Substitutions in a minibinder against a Hebeloma cylindrosporum protein

The target is the CxC5 like cysteine cluster associated with KDZ domain-containing protein from Hebeloma cylindrosporum, possibly just one domain of it.

Target sequence: MATTFEILRQAAIAQANTISPSFHQDIVALLKDKYLNRAELDLIRDYLRAVTWISDLNAYIAMKDKETNFQHCVRCHCLFSKQYGDGPNDCIIPHVFDADDYEHWGDGVRYSSRCCGGKATIVEETPGNLDFKDLRHLGRCFVGRHTGSVEEAGYNGVNIRPCELKDGECEAEGLDEDEEPIFL

Starting binder sequence: NKRRRLLLQIAIGVTIFRIARLEVIYEHSGGSEATERRFERQLRRDLRRLERLEEQLEEAIRED

Predicted structure:
Amino acid sequence: MATTFEILRQAAIAQANTISPSFHQDIVALLKDKYLNRAELDLIRDYLRAVTWISDLNAYIAMKDKETNFQHCVRCHCLFSKQYGDGPNDCIIPHVFDADDYEHWGDGVRYSSRCCGGKATIVEETPGNLDFKDLRHLGRCFVGRHTGSVEEAGYNGVNIRPCELKDGECEAEGLDEDEEPIFL
Amino acid sequence: NKRRRLLLQIAIGVTIFRIARLEVIYEHSGGSEATERRFERQLRRDLRRLERLEEQLEEAIRED
């Protein structure tokens, strides 16, 4: 069974072999495109944040031997610390849709989100197609800082749910957008 | 097609970083049973995402 290190090494080699010399300039050009949608912007921001973290490598190495107090985010149920994930865009909550709450719309089907009432239209092409056009414009339901404070969580019973404690530890599973809409 | 390939390359990079970040968090988490199950679920999700993205990029390159 391949180790996580070997999986990462092979993925990094593959990416290095496919990235062109103009990659950074192409990203800047994409950011200037007037047809840039919200999902594309969110993805590029995630990438730039990752590059920024790597660019602080000397600070990262110096902190690696320090004990880090990881906390549980009571909103998205990820672990975070002041060193890792304490940014203004690190807590991400996707939209949640009801598969049975739809209407026909043009050439596709329009779903309404259960969390906030946002709407996304899917034009049927191929099952499992990850290219949901209207969902790309709707973006994420919440973006903000992680929190350990229940008062800041904003529980709505749908996509932001309280902890599920067992023996003092949360076992709740956070929602993860995976390029596909989340259906209840 | 150039836009889709660029976005796929960006997404692969983000996913690689998320997996690497998970290892840092796990190393410093103290290793409780609940924490370990959470990390295994998150790692499994990110590995599936990486596989899907790499397949999509290969398809996009062949169609060009």
């Amino acid at each position: 069974m391949a180790t996580t290190f070997e999986i990462l090494r092979q993925a990094a080699i593959a990416q290095a072999n496919t990235i062109s010399p103009s990659f950074h300039q192409d990203i800047v050009a994409l950011l200037k495109d007037k047809y840039l949608n919200r999902a594309e912007l969110d993805l590029i921001r995630d990438y730039l944040r990752a590059v920024t973290w790597i660019s602080d490598l000397n600070a990262y190495i110096a902190m690696k031997d320090k004990e880090t107090n990881f906390q549980h985010c009571v909103r998205c149920h990820c672990l975070f610390s002041k060193q890792y994930g304490d940014g203004p865009n690190d807590c991400i909550i996707p939209h949640v849709f009801d598969a049975d709450d739809y209407e026909h719309w043009g050439d596709g089907v329009r779903y309404s989100s259960r969390c906030c009432g946002g709407k996304a239209t899917i034009v049927e092409e191929t099952p499992g197609n990850l290219d949901f056009k209207d969902l790309r414009h709707l973006g994420r339901c919440f973006v903000g800082r992680h929190t350990g404070s229940v008062e800041e969580a904003g529980y709505n019973g749908v996509n932001i749910r309280p902890c599920e404690l067992k023996d003092g530890e949360c076992e709740a599973e956070g929602l993860d957008e995976d390029e596909e809409p989340i259906f209840l | 097609n150039k836009r889709r390939r660029l976005l796929l390359q960006i997404a692969i990079g983000v996913t690689i970083f998320r997996i690497a970040r998970l290892e840092v968090i796990y190393e410093h988490s103290g290793g409780s049973e609940a924490t370990e199950r959470r990390f295994e679920r998150q790692l499994r999700r990110d590995l599936r995402r990486l596989e899907r993205l790499e397949e999509q990029l290969e398809e996009a390159i062949r169609e060009d």

All structures and outcomes here are computed rather than measured, with each effect drawn from a comparison of predicted complexes.

1. Would I12→T with F39→M hurt the binder's grip on the target? Result: No, predicted binding holds about steady. Position 12, in the binder's first helix, only grazes target Q15 as either residue. In the second helix, methionine takes over phenylalanine's packing on target L79, suggesting that a flexible hydrophobic chain can stand in for the ring. The starting design remains the template, the best design so far, on which each candidate is built.

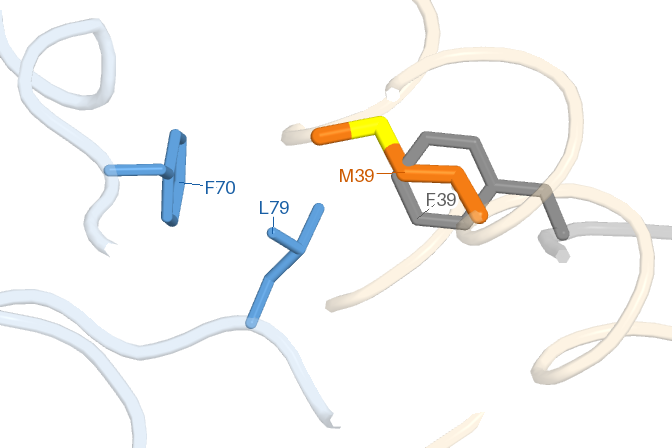
F39→M near target F70 and L79, with the old side chain gray, the new one orange and target residues blue. These views use one predicted model apiece and draw its polar contacts as dashes; the text follows the consensus of the predictions, so the two can differ.

2. What would you expect I12→V and R49→H to do to binding strength, if anything? Result: Probably nothing, by the prediction. Valine settles against target Q15, while histidine in the second helix gives up arginine's salt bridge to target D178. These changes may offset each other, or both may matter little. Neither is kept.

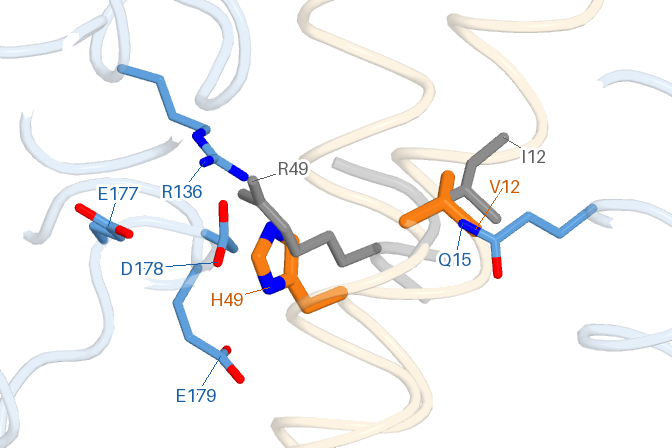
R49→H and I12→V with target Q15, R136, E177, D178 and E179.

3. Say we engineer R38→M and L53→I into the binder. Gain, loss, or no real change? Result: No real change in modelled binding. In the second helix, methionine trades arginine's hydrogen bond to the backbone of target C170 for packing on target H72 and L79, apparently an even exchange. Position 53 has no lasting contact either way. The template stands.

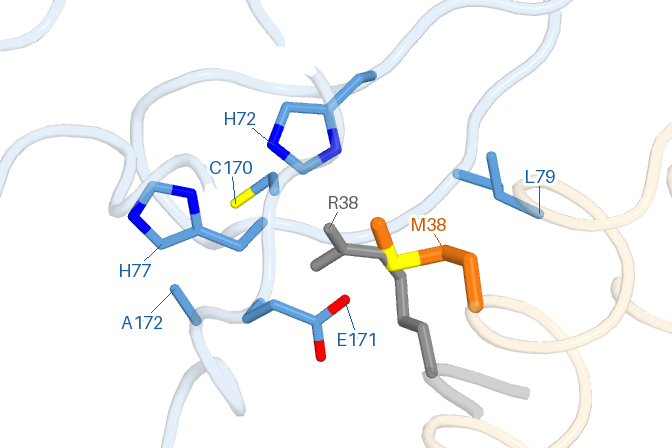
R38→M with target H72, H77, L79 and C170 to A172.

4. How do R4→Y and S32→D change affinity for the target? Result: They raise predicted affinity. Near the start of the first helix, an arginine with no stable partner becomes a tyrosine lying against target K133 and F183, where its ring can cover nonpolar surface. In the binder's loop, aspartate loses serine's hydrogen bond to target E169. The binder also shifts, bringing its V24 onto target L57 and I61, so the gain cannot be assigned to one substitution. Both enter the template.

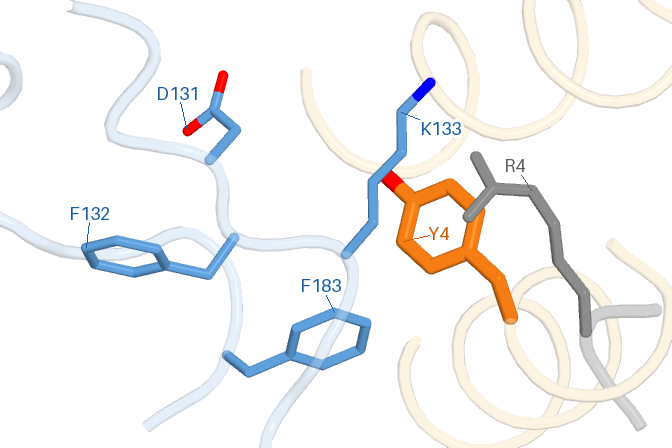
R4→Y with target D131, F132, K133 and F183.

5. Does the Q42→A, R48→H variant represent an improvement in binding? Result: No, it is a predicted regression. Both positions lie in the second helix. Alanine loses glutamine's packing on target C78, and histidine loses arginine's salt bridge to target E177. The shorter side chains probably cannot reach these partners, though either loss could be responsible. Neither is kept.

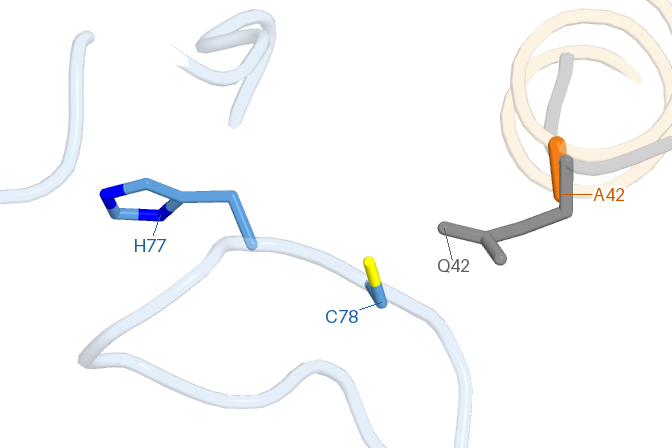
Q42→A with target H77 and C78.

6. Do Q9→W and R52→N confer improved recognition of the target? Result: No, modelled recognition is essentially unaffected. Tryptophan in the first helix retains hydrogen bonds to target Q15 and T18 and packs against both, as well as target I19, F23 and Y47. Asparagine loses arginine's hydrogen bond to the backbone of target E180 and only brushes target I182. The extra packing may be cancelled by that loss, and the template stays.

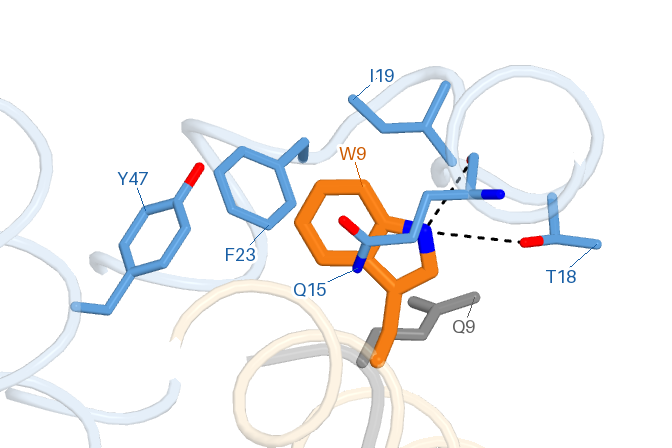
Q9→W with target Q15, T18, I19, F23 and Y47.

7. Would A34→L with T35→V weaken the binder's hold? Result: No, binding is expected to stay about level. At the start of the second helix, leucine rests on target E169 as alanine did. Valine keeps threonine's contact with target F70 but loses target L79. Greater hydrophobicity finds no new partner here, and neither substitution is carried forward.

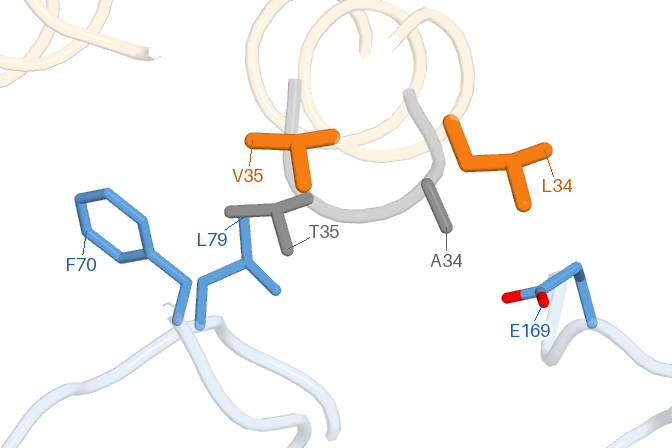
T35→V and A34→L with target F70, L79 and E169.

8. What effect, if any, would you expect from E23→Q and R38→S? Result: Binding is predicted to strengthen. Position 23 in the first helix sheds its negative charge and moves from target T4 to target I7. Serine keeps only the target L79 contact, giving up arginine's contacts with target H72 and C170. Elsewhere, binder L6, I12 and I16 gain packing on target I27, T18 and A14, respectively. A better seated first helix may explain the gain, but neither substitution is tested alone. Both join the template.

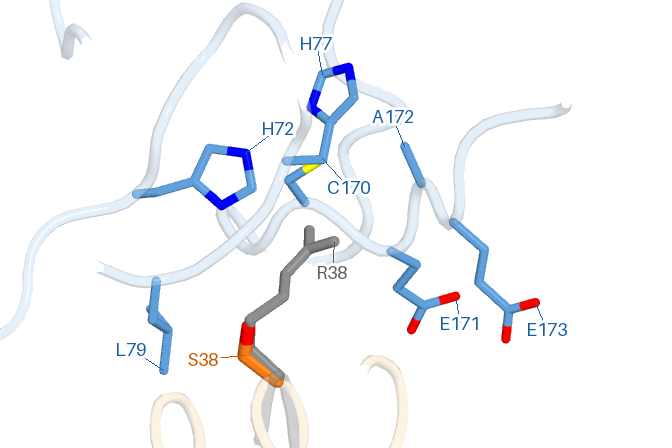
R38→S with target H72, H77, L79 and C170 to E173.

9. Suppose we put F17→V and I25→M into the first helix. Gain, loss, or no real change? Result: No real change is predicted. Valine keeps phenylalanine's contacts with target Q15 and A50 and adds target W53 and I54, so a ring appears dispensable here. Methionine retains target F70 and Y84 but loses isoleucine's packing on target L57 and Y60. The template is unchanged.

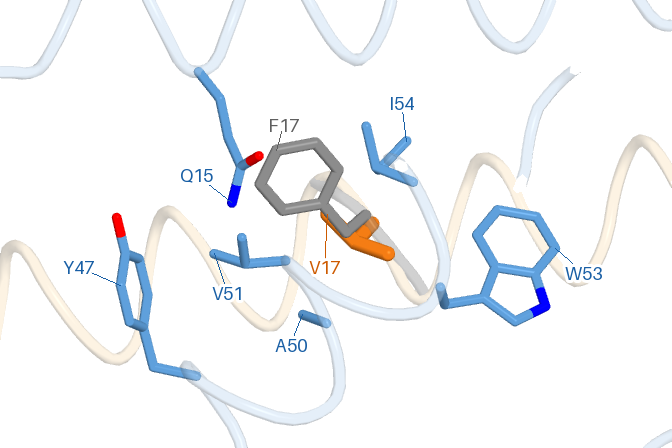
F17→V with target Q15, Y47, A50, V51, W53 and I54.

10. How do Y4→R and V24→L affect affinity? Result: They lower computed affinity. Restoring arginine removes tyrosine's contact, now with target F132. Valine, in the first helix, nestles among target T4, I7, L8, L57 and I61, whereas leucine only skims target Y60, and the binder shifts position. Leucine may be too large for this site, though losing the tyrosine could also account for the decline. The template keeps Y4 and V24.

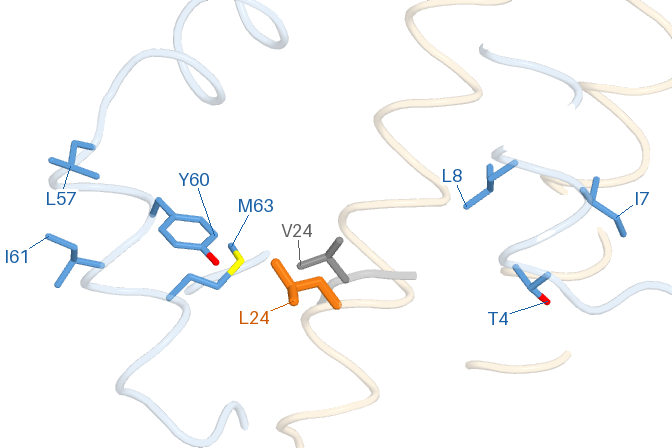
V24→L with target T4, I7, L8, L57, Y60, I61 and M63.

11. Is the L7→Y, I12→S variant an improvement in binding? Result: No, it is a large predicted regression. Leucine in the first helix packs on target L30, E40 and L43, while tyrosine exchanges target L30 for L135. Serine loses isoleucine's contact with target T18. Since threonine and valine are tolerated at position 12 in earlier candidates, the bulky, polar tyrosine is the likelier culprit, although serine is not cleared. Neither is kept.

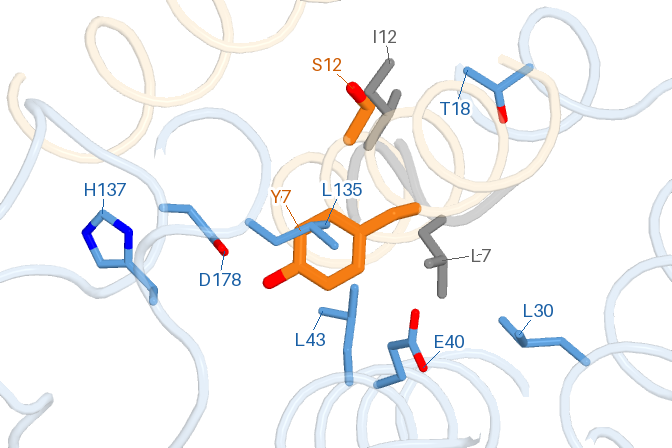
L7→Y and I12→S with target T18, L30, E40, L43, L135, H137 and D178.

12. Do R21→L and G30→Q improve recognition of the target? Result: No, predicted recognition is about the same. In the first helix, arginine lies against target W53, L57 and Y84, and leucine against target W53, Y60 and Q83. Glutamine in the loop loses glycine's backbone hydrogen bond to target E67. The binder shifts, and its F17 gains target A11 and I54, perhaps making up for the losses. The template stands.

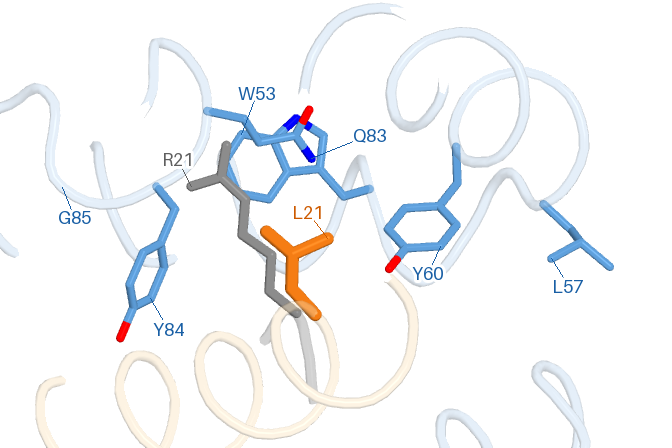
R21→L with target W53, L57, Y60, Q83, Y84 and G85.

13. Would R37→H with Q42→L hurt the binder's grip? Result: Yes, modelled binding weakens. Histidine in the second helix loses arginine's salt bridge to target E169. Leucine packs on target C78 and L79, but its side chain cannot form glutamine's hydrogen bond to the L79 backbone. Packing seems a poor replacement for these polar links, though their contributions are not separated. Both substitutions are dropped.

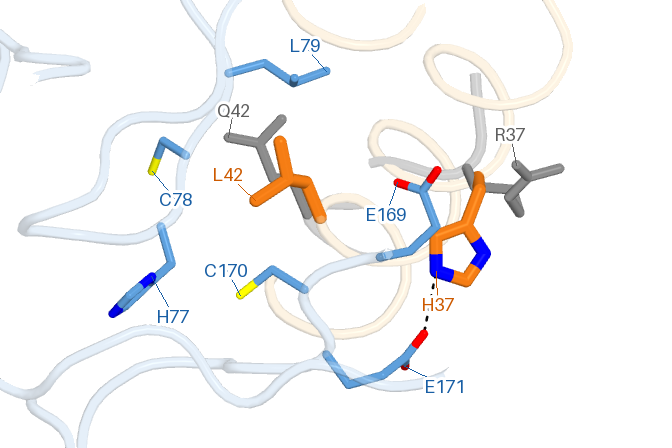
Q42→L and R37→H with target H77, C78, L79 and E169 to E171.

14. What would you expect F17→T and A20→T to do to binding strength? Result: Probably weaken it, according to the prediction. Threonine 17 keeps target A50 and adds target W53, but loses target Q15. Position 20 makes only glancing contact, with target I7 and A11 before and target L8 after. Because the similarly sized valine is tolerated at 17, a hydroxyl may be unwelcome on this hydrophobic face, or threonine may crowd position 20. The template stays.

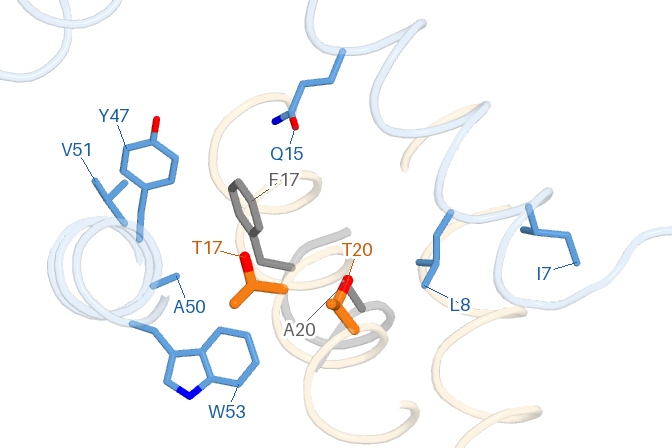
F17→T and A20→T with target I7, L8, Q15, Y47, A50, V51 and W53.

15. Say we build L6→F and F39→M into the binder. Gain, loss, or no real change? Result: No real change in computed binding. Phenylalanine in the first helix meets the same target residues as leucine: F23, D26, I27 and L30. Methionine preserves packing on target F70 and L79. Both sites appear to accept more than one hydrophobic shape, and neither substitution is adopted.

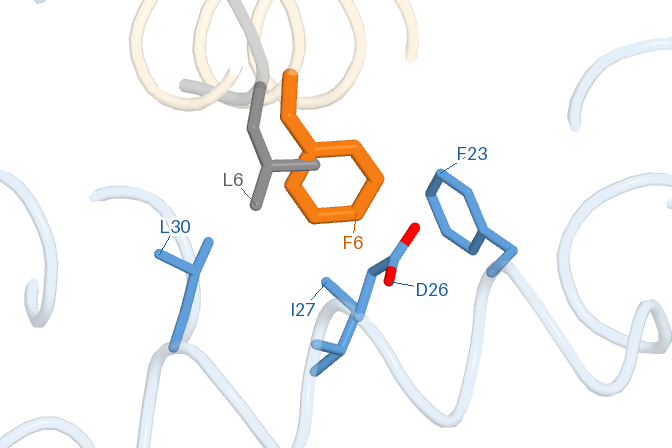
L6→F with target F23, D26, I27 and L30.

16. What do R21→Y and H28→A do to affinity? Result: They lower predicted affinity. Tyrosine keeps target W53 and Y84 but loses target L57. Late in the first helix, histidine hydrogen bonds to target T4 and packs on target T4, Y60 and I61, while alanine meets only target K64. Losing the histidine is a plausible cause, although a rigid ring at 21 may also fit poorly. Neither is kept.

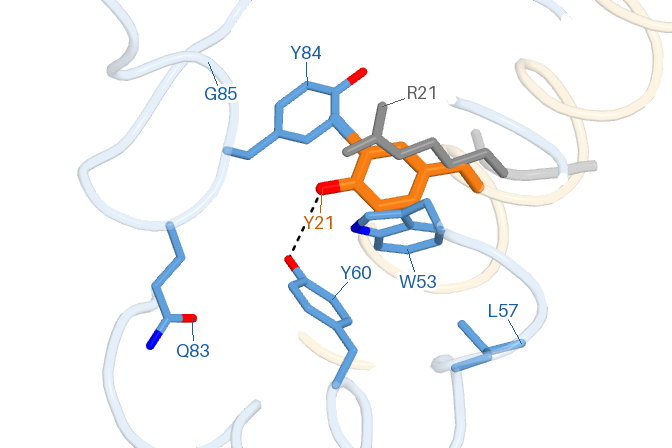
R21→Y with target W53, L57, Y60, Q83, Y84 and G85.

17. Does the R21→G, S38→R variant represent an improvement in binding? Result: Yes, a predicted improvement. Glycine gives up arginine's packing and only grazes target W53, I54 and L57. The restored R38 keeps target L79 and forms a salt bridge with target E169. Binder F17 gains target A11 and I54, but it does so in candidate 12 without a net benefit. Extra room at 21, the new salt bridge, or both may be responsible. Both substitutions enter the template.

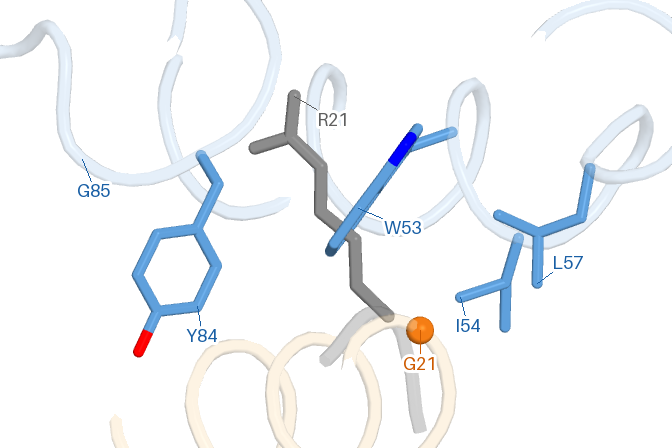
R21→G with target W53, I54, L57, Y84 and G85.

18. Do E27→P and R48→K confer improved recognition? Result: No, modelled recognition worsens sharply. Proline loses glutamate's contact with target M1 and, lacking a backbone amide hydrogen, may distort the first helix. Lysine keeps the salt bridge to target E179 but loses the one to target D176, which arginine's broader charged group also reaches. Either could contribute, and neither is kept.

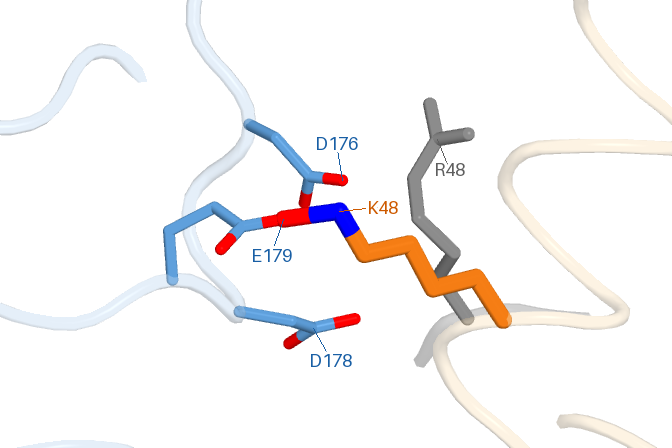
R48→K with target D176, D178 and E179.

The best design overall is candidate 17, with a confidently modelled interface and far better predicted binding than the start. It carries R4→Y, R21→G, E23→Q and S32→D, with position 38 back to arginine.

Final binder sequence: NKRYRLLLQIAIGVTIFRIAGLQVIYEHSGGDEATERRFERQLRRDLRRLERLEEQLEEAIRED

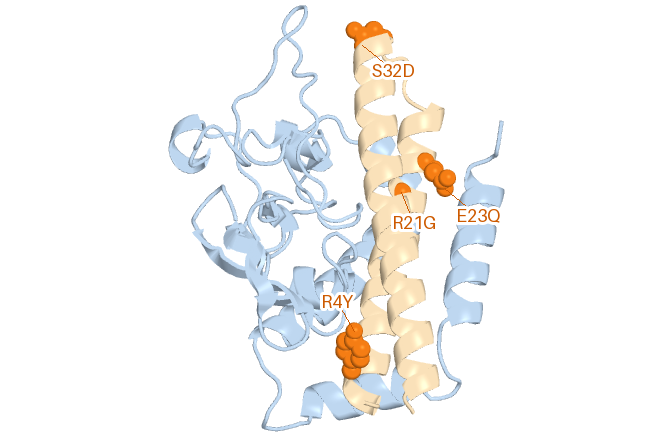
The final complex, with the target pale blue, the binder pale orange and side chains that differ from the start as orange spheres.

What does this target want from a binder? The predictions favor a largely hydrophobic first helix against the target's helices. Binder L6, L7, I10 and V14 cover the surface formed by target F23, I27, L43 and Y47, and F17 reaches target A50, V51 and I54. Positions 6 and 17 tolerate other hydrophobic residues, while leucine at 7, compact valine at 24 and histidine at 28 look worth preserving. Y4, G21, Q23 and D32 each arrive in a successful pair, so their individual value is uncertain, and Y4 and D32 have no steady contact in the final model.

On the second helix, the predictions favor arginines, including those at 37, 38, 48 and 49, facing the target's acidic loop from E169 to E179. They also favor a hydrogen-bonding glutamine at 42 beside target C78 and L79, and phenylalanine or methionine at 39 against target F70 and L79.

The substitutions to avoid, though each is seen only in a pair, include tyrosine at 7, threonines at 17 and 20, leucine at 24, proline at 27, alanine at 28, alanine or leucine at 42, and shorter replacements for R37 and R48.